# Minibinder replacements against a phosphate ABC transporter substrate-binding protein

The target was a phosphate ABC transporter substrate-binding protein from a Gammaproteobacteria bacterium.

Target sequence: MKNKIRHPPLLVVFLMALLSHAAPSYCDILIIINPNNPTTELTKEAVKNIFLGRLTRFPDSDLRVSPIEIKQDNPQKHRFYKIIANKSVNKINRYWARYLFTGKMSPPKKLLSNQEIIDEIMNNPSGVSYIDSKDVTSSVKVVLTLQEE

Starting minibinder: SDDLEERFRRFREKLRQFMDIYREAYRFYRENGGGDDDKEDLEEMMREFEKFLRQFLRELLAQ

Modelled complex:
């Protein structure tokens, strides 16, 4: 009589369970602000309206928002606007072309690198930006994590 | 004057922002086959800039 060993099925079930629980969310985008800003959380809708110039103050304070983003056309920017507004970067550029001159709304300040963004956030209590989770440092405060659907 | 310098500073910033936006929109238009809707959007962008420029010049000359 042979004692049947079921180790491969149990290992396969365990591995499949790990894969199901660890479904990749590799495109995490973090919304970052100055550590001294009293805001603790932002909603996805608030972040959208901040970066479209529709919301001008942080919740629970009178600090004005100063949105900041990367200048270059890069994957971080594309993921952000797809997640927050379901729009391509080109559509966001058209939005700003239409609204740049019609009121007091201004597009986000453009910086050339993620390091410059982190430095600006550290030095500007009103600053808010988005950054890929792999590029964040402990010097800034995270108030929302965005994951692709 | 300081007011005039501030008006020029604000104008230059808006111009820079517009130039960045327009350049990227034009590159997209050229790289993606030049569709009529994209062409109309570029023309609208330029019309809005022209309105802005005319308003700036009127305000500058009214001093």
């Amino acid at each position: 009589m042979k004692n049947k060993i079921r180790h491969p099925p149990l290992l396969v079930v365990f591995l499949m369970a790990l894969l199901s629980h660890a479904a990749p969310s590799y495109c995490d985008i973090l919304i970052i602000i100055n550590p001294n800003n009293p805001t603790t959380e932002l909603t996805k809708e608030a972040v959208k309206n901040i970066f479209l110039g529709r919301l001008t103050r942080f919740p629970d304070s009178d600090l004005r928002v100063s949105p900041i983003e990367i200048k270059q056309d890069n994957p971080q920017k594309h993921r952000f606007y797809k997640i927050i507004a379901n729009k391509s970067v080109n559509k966001i550029n058209r939005y700003w072309a239409r609204y740049l001159f019609t009121g007091k709304m201004s597009p986000p300040k453009k910086l050339l690198s993620n390091q410059e963004i982190i430095d600006e956030i550290m030095n500007n209590p009103s600053g808010v930006s988005y950054i890929d989770s792999k590029d964040v440092t402990s010097s800034v405060k995270v108030v929302l994590t965005l994951q692709e659907e | 004057s300081d007011d005039l310098e501030e008006r020029f500073r604000r104008f230059r910033e808006k111009l820079r922002q517009f130039m960045d936006i327009y350049r990227e929109a034009y590159r997209f238009y050229r790289e993606n086959g030049g569709g009529d809707d994209d062409k109309e959007d570029l023309e609208e962008m330029m019309r809005e800039f022209e309105k802005f420029l005319r308003q700036f010049l009127r305000e500058l000359l009214a001093q």

All structures and binding outcomes here were computed, and none was measured.

## Trial 1: I21M

Binder Ile21, in the first helix, became the more flexible methionine. The starting design could not be placed reliably on the target, so the isoleucine had no identifiable partners. When I21M was introduced, the predicted complex was essentially no different. Placement stayed uncertain, and the starting design remained the current lead.

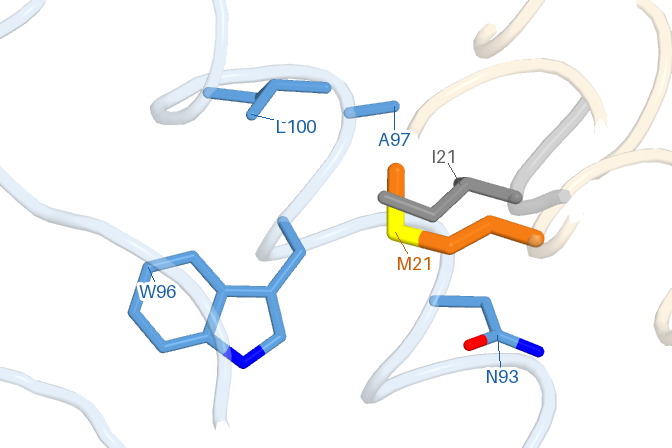
I21M near target Asn93, Trp96, Ala97 and Leu100, with the old side chain gray, the new one orange and target residues blue. In every panel, a dashed line is a polar contact in that particular model; the description keeps to bonds found in a majority of the models.

## Trial 2: M45E

Binder Met45, in the second helix and also without established partners, became negatively charged glutamate. Due to M45E, the predicted interaction was undermined. With neither design reliably docked, no contact could explain why, and the replacement was dropped.

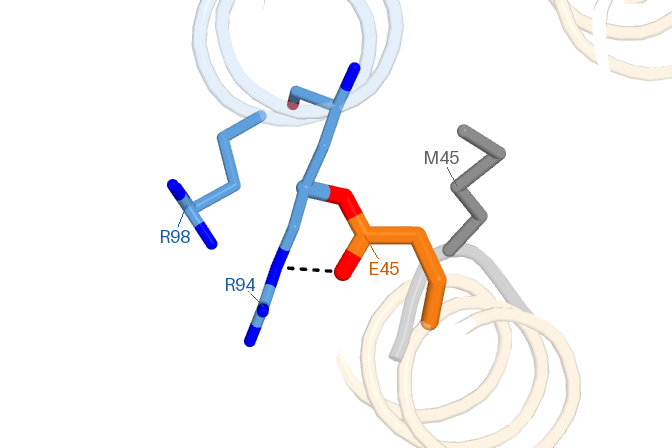
M45E near target Arg94 and Arg98, with the old binder laid onto the new pose.

## Trial 3: D41E/F52M

In the second helix, binder Asp41 was lengthened and Phe52 lost its ring; neither had known contacts. Predicted binding under D41E/F52M was impaired. The position remained unresolved, neither replacement could be blamed individually, and both were discarded.

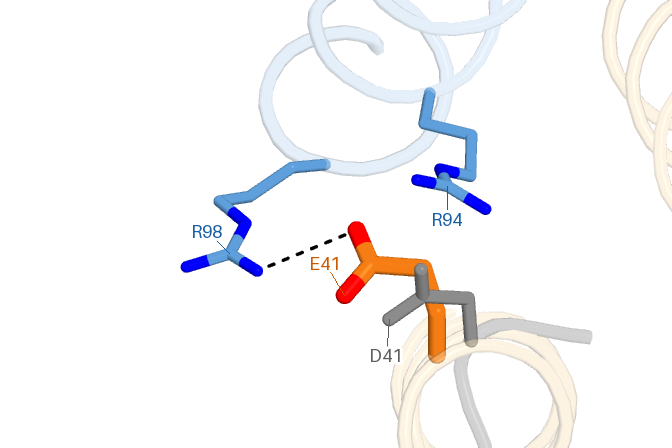
D41E near target Arg94 and Arg98.

## Trial 4: A25N

Binder Ala25, a small first-helix residue with no assigned partner, became asparagine. The predicted effect on binding was strongly favorable, and this design became the current lead.

The binder now had a well-defined position. Its Asn25 lay against target Asn90 and Asn93, hydrogen bonding to the backbone of the former and also to the latter. An amide can both donate and accept hydrogen bonds, which alanine's methyl cannot, so it probably anchored the helix at this polar patch.

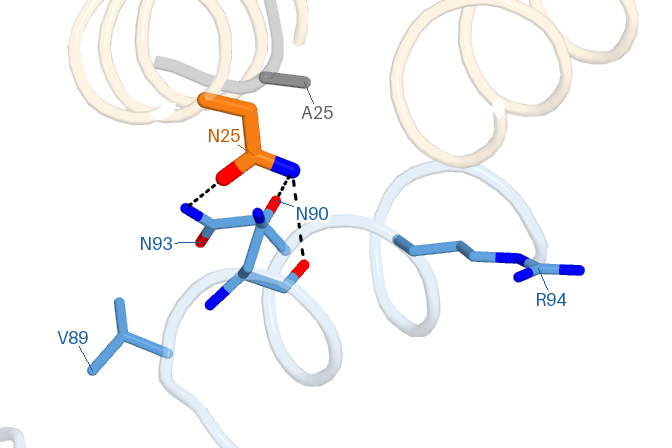
A25N with target Val89, Asn90, Asn93 and Arg94.

## Trial 5: F28N

Binder Phe28, one turn further along, rested against target Asp73, His78, Val89 and Asn90. When F28N was introduced, the modelled complex was about as tight as before, and the current lead stood.

The asparagine gave up that packing for a hydrogen bond to target Asn90. Binder Glu24 gained contact with target Val89, while binder Phe18 left target Ala97. The gains and losses may have roughly cancelled.

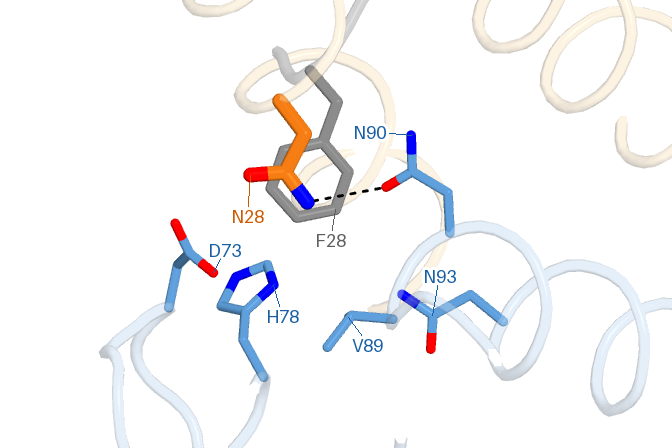
F28N with target Asp73, His78, Val89, Asn90 and Asn93.

## Trial 6: I21Y/D41Y

Binder Ile21 nestled against target Asn93, Trp96 and Ala97, while binder Asp41 formed salt bridges with target Lys91 and Arg94. Both became tyrosine. Due to I21Y/D41Y, the predicted interaction was severely undermined, and the pair was rejected.

The binder lost its defined position. Crowding at 21 and loss of the charge at 41 were both plausible causes, but the trial could not separate them.

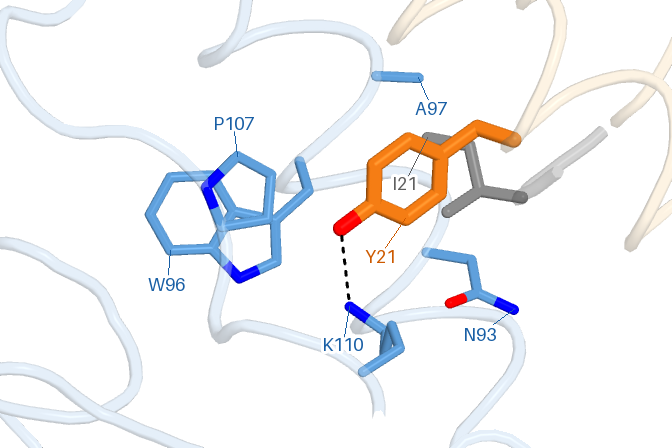
I21Y with target Asn93, Trp96, Ala97, Pro107 and Lys110.

## Trial 7: K14Y/E48Q

Binder Lys14, in the first helix, hydrogen bonded to the backbone of target Leu100 and touched target Phe101. Binder Glu48, in the second, lay against target Ala97 and Arg98. Predicted binding under K14Y/E48Q was greatly impaired, and neither replacement was kept.

No dependable docking remained. Tyrosine may have been too bulky at 14, or neutralizing 48 may have removed an attraction to the target's arginine.

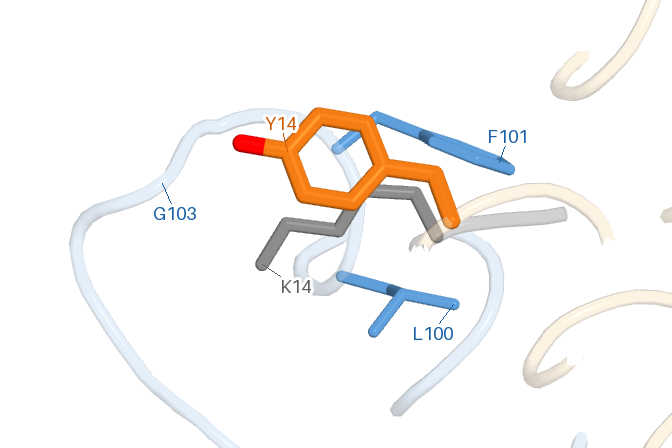
K14Y with target Leu100, Phe101 and Gly103, the variant laid onto the earlier design's pose.

## Trial 8: D20E

Binder Asp20, in the first helix, only grazed target Lys71. Lengthening it to glutamate had essentially no predicted effect on binding, so the current lead stayed.

The glutamate brushed target Lys71 and Lys110, and binder Arg27 picked up contact with target Asp73. Position 20 was probably too peripheral for this conservative replacement to matter.

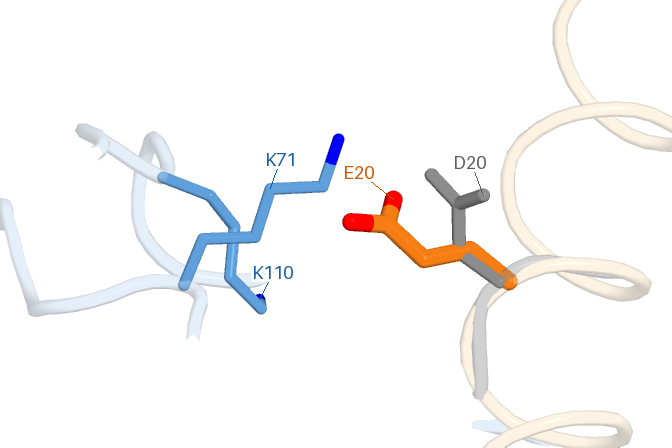
D20E with target Lys71 and Lys110.

## Trial 9: F52L

Binder Phe52 leaned against target Phe101. When F52L was introduced, the predicted complex was much weaker, and the replacement was discarded.

Leucine still touched target Phe101, so the contacts alone did not explain the loss. A flat ring may fit against the target's aromatic side chain better than a branched aliphatic group does.

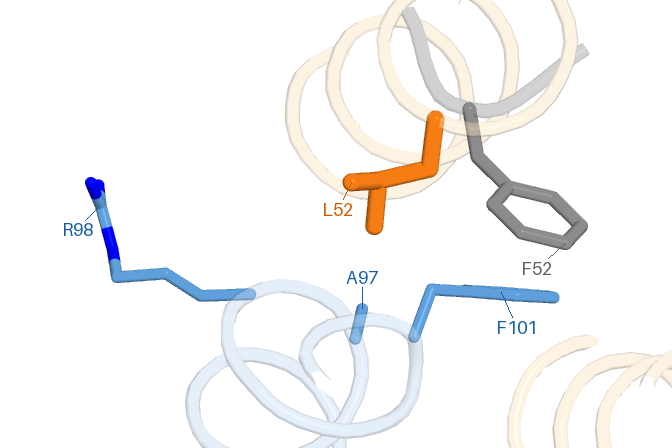
F52L with target Ala97, Arg98 and Phe101.

## Trial 10: D37N/E44W

Along the second helix, binder Asp37 made a salt bridge with target Lys91, and binder Glu44 lay against target Arg94. Due to D37N/E44W, the computed interaction was badly undermined, and the current lead was retained.

Asn37 only skimmed target Arg94, while Trp44 settled against target Ala97 and Arg98. Binder Asp38 gained a salt bridge to target Arg94, and binder Glu48 reached target Phe101. However, binder Phe18, Ile21 and Glu24 lost their respective contacts with target Ala97, Asn93 and Lys77. Removing acids from beside a basic surface probably hurt, as may the added bulk, though neither replacement was tested alone.

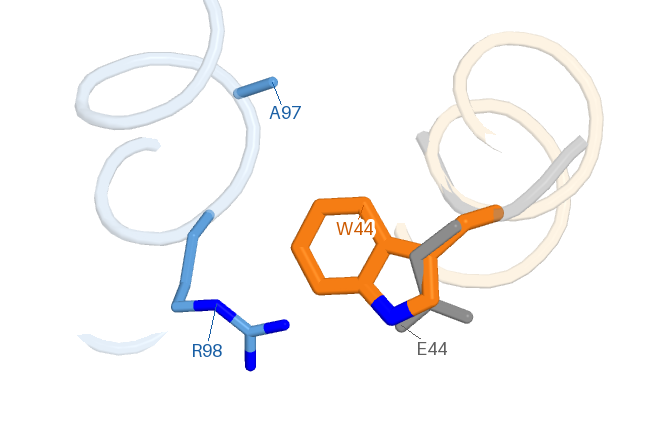
E44W with target Ala97 and Arg98, the old binder laid onto the new pose.

## Trial 11: E24K/N25V

Binder Glu24 formed a salt bridge with target Lys77 and a hydrogen bond with target Asn93, despite lying near the like-charged target Asp73. Binder Asn25 hydrogen bonded to target Asn90 and Asn93. Predicted binding under E24K/N25V was sharply impaired, and both replacements were dropped.

The binder shifted. Lys24 paired with target Asp73 and bonded to the backbone of target Lys71, but sat near the positive target Lys77, while binder Arg23 approached the likewise positive target Lys71. Val25 touched target Asn93 without hydrogen bonding. Given trial 4, losing the amide was a likely cause, although the charge reversal could have contributed.

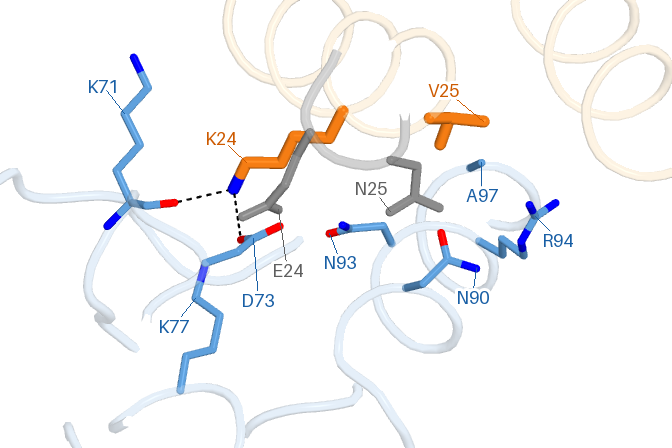
E24K/N25V with target Lys71, Asp73, Lys77, Asn90, Asn93, Arg94 and Ala97.

## Trial 12: M45V/F52V

Binder Met45 stretched across target Asn93, Arg94 and Ala97, and binder Phe52 met target Phe101. Replacing both with valine had a strongly unfavorable predicted effect on binding, and the pair was set aside.

The model no longer settled on a position. Valine is short and a poor helix former, so lost reach or a less stable second helix could have been responsible. Trial 9 suggested that losing the ring at 52 might suffice.

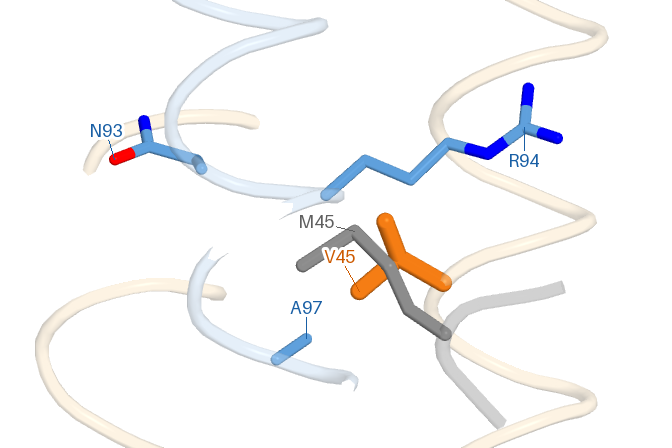
M45V with target Asn93, Arg94 and Ala97.

## Trial 13: K14A/F52H

Binder Lys14 and Phe52 both touched target Phe101, with the lysine also bonding to the backbone of target Leu100. When K14A/F52H was introduced, the predicted complex was tighter. This design, which retained Asn25, became the current lead.

Ala14 lost the hydrogen bond but still touched target Phe101. His52 kept a ring against that residue and added a hydrogen bond to the backbone of target Arg98. Binder Phe11 now reached target Phe101 too, and binder Ile21 reached target Leu100. A smaller residue at 14 may have allowed a closer approach, while histidine combined flat packing with polarity. Neither could be credited alone.

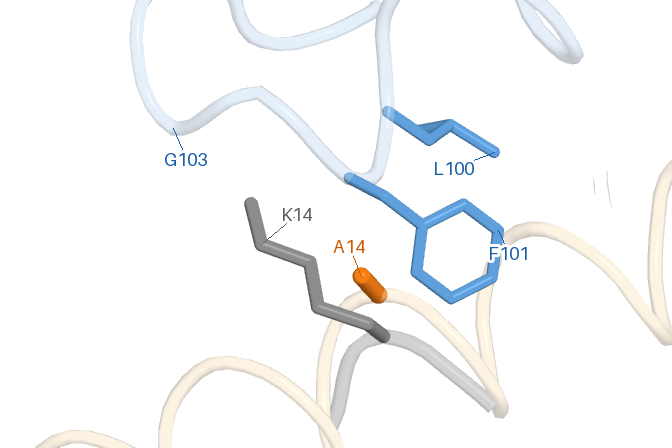
K14A with target Leu100, Phe101 and Gly103.

## Trial 14: I21M

In the current lead, binder Ile21 contacted target Asn93, Trp96, Ala97 and Leu100. With I21M, the predicted interaction was largely undisturbed, and isoleucine stayed.

Methionine kept target Asn93 and Trp96 but exchanged Ala97 and Leu100 for Pro107. The site apparently accommodated either nonpolar chain.

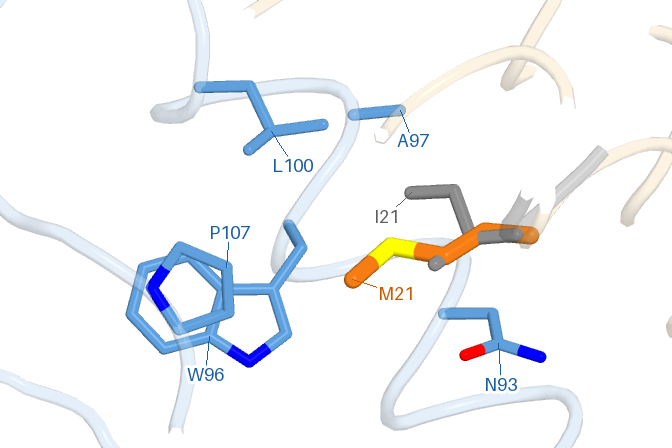
I21M with target Asn93, Trp96, Ala97, Leu100 and Pro107.

## Trial 15: Q17M

Binder Gln17, in the first helix, lay against target Leu100 and Pro107. Predicted binding under Q17M was greatly impaired, and glutamine was retained.

The variant could not be placed reliably. The earlier contacts did not explain this, since methionine would seem suited to such nonpolar neighbors. Matching hydrophobicity was evidently not enough.

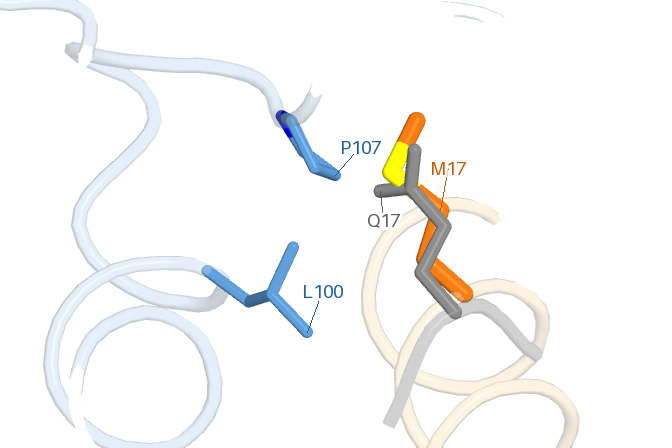
Q17M with target Leu100 and Pro107.

## Trial 16: I21M/E48Q

Binder Ile21 sat among target Asn93, Trp96, Ala97 and Leu100, and binder Glu48 against target Ala97 and Arg98. The predicted effect of I21M/E48Q on binding was negligible, leaving the current lead in place.

Met21 made the same contacts as in trial 14, and Gln48 kept the glutamate's partners. The charge at 48 therefore seemed dispensable. This pointed toward K14Y as the problem in trial 7, although that trial used an earlier design.

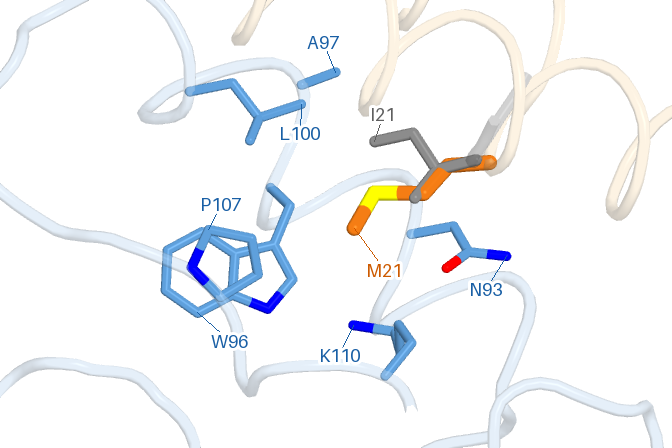
I21M with target Asn93, Trp96, Ala97, Leu100, Pro107 and Lys110.

## What the target wants from a binder

The best design came from trial 13 and carried K14A/A25N/F52H. It had a confidently modelled interface and was predicted to bind far better than the starting design.

Final minibinder: SDDLEERFRRFREALRQFMDIYRENYRFYRENGGGDDDKEDLEEMMREFEKHLRQFLRELLAQ

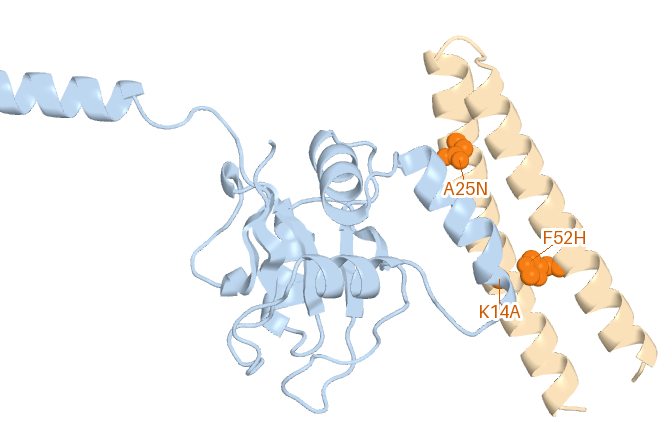
The whole final complex, with the target pale blue, the binder pale orange and side chains differing from the start as orange spheres.

Most clearly, the predictions favored asparagine at binder position 25, hydrogen bonding to target Asn90 and Asn93. Around target Phe101, they favored a cluster of binder Phe11, Ala14, Phe18, Phe49 and His52, apparently with a ring needed at 52. Between these patches, the best design placed a medium-sized nonpolar chain at 21 and a long one at 45, and it kept glutamine at 17.

The favored design also met the target's positive charges with acids: binder Glu24 paired with target Lys77, binder Asp37 with target Lys91, and binder Asp41 with target Lys91 and Arg94. Conservative replacements at binder positions 20, 21 and 48 were tolerated, as was asparagine at 28.

The predictions argued against leucine at 52, methionine at 17 and, in the uncertainly placed starting design, glutamate at 45. On the weaker evidence of paired replacements, they also discouraged large aromatics at 14, 21, 41 and 44, valine at 25, 45 and 52, and removal of the salt-bridging acids.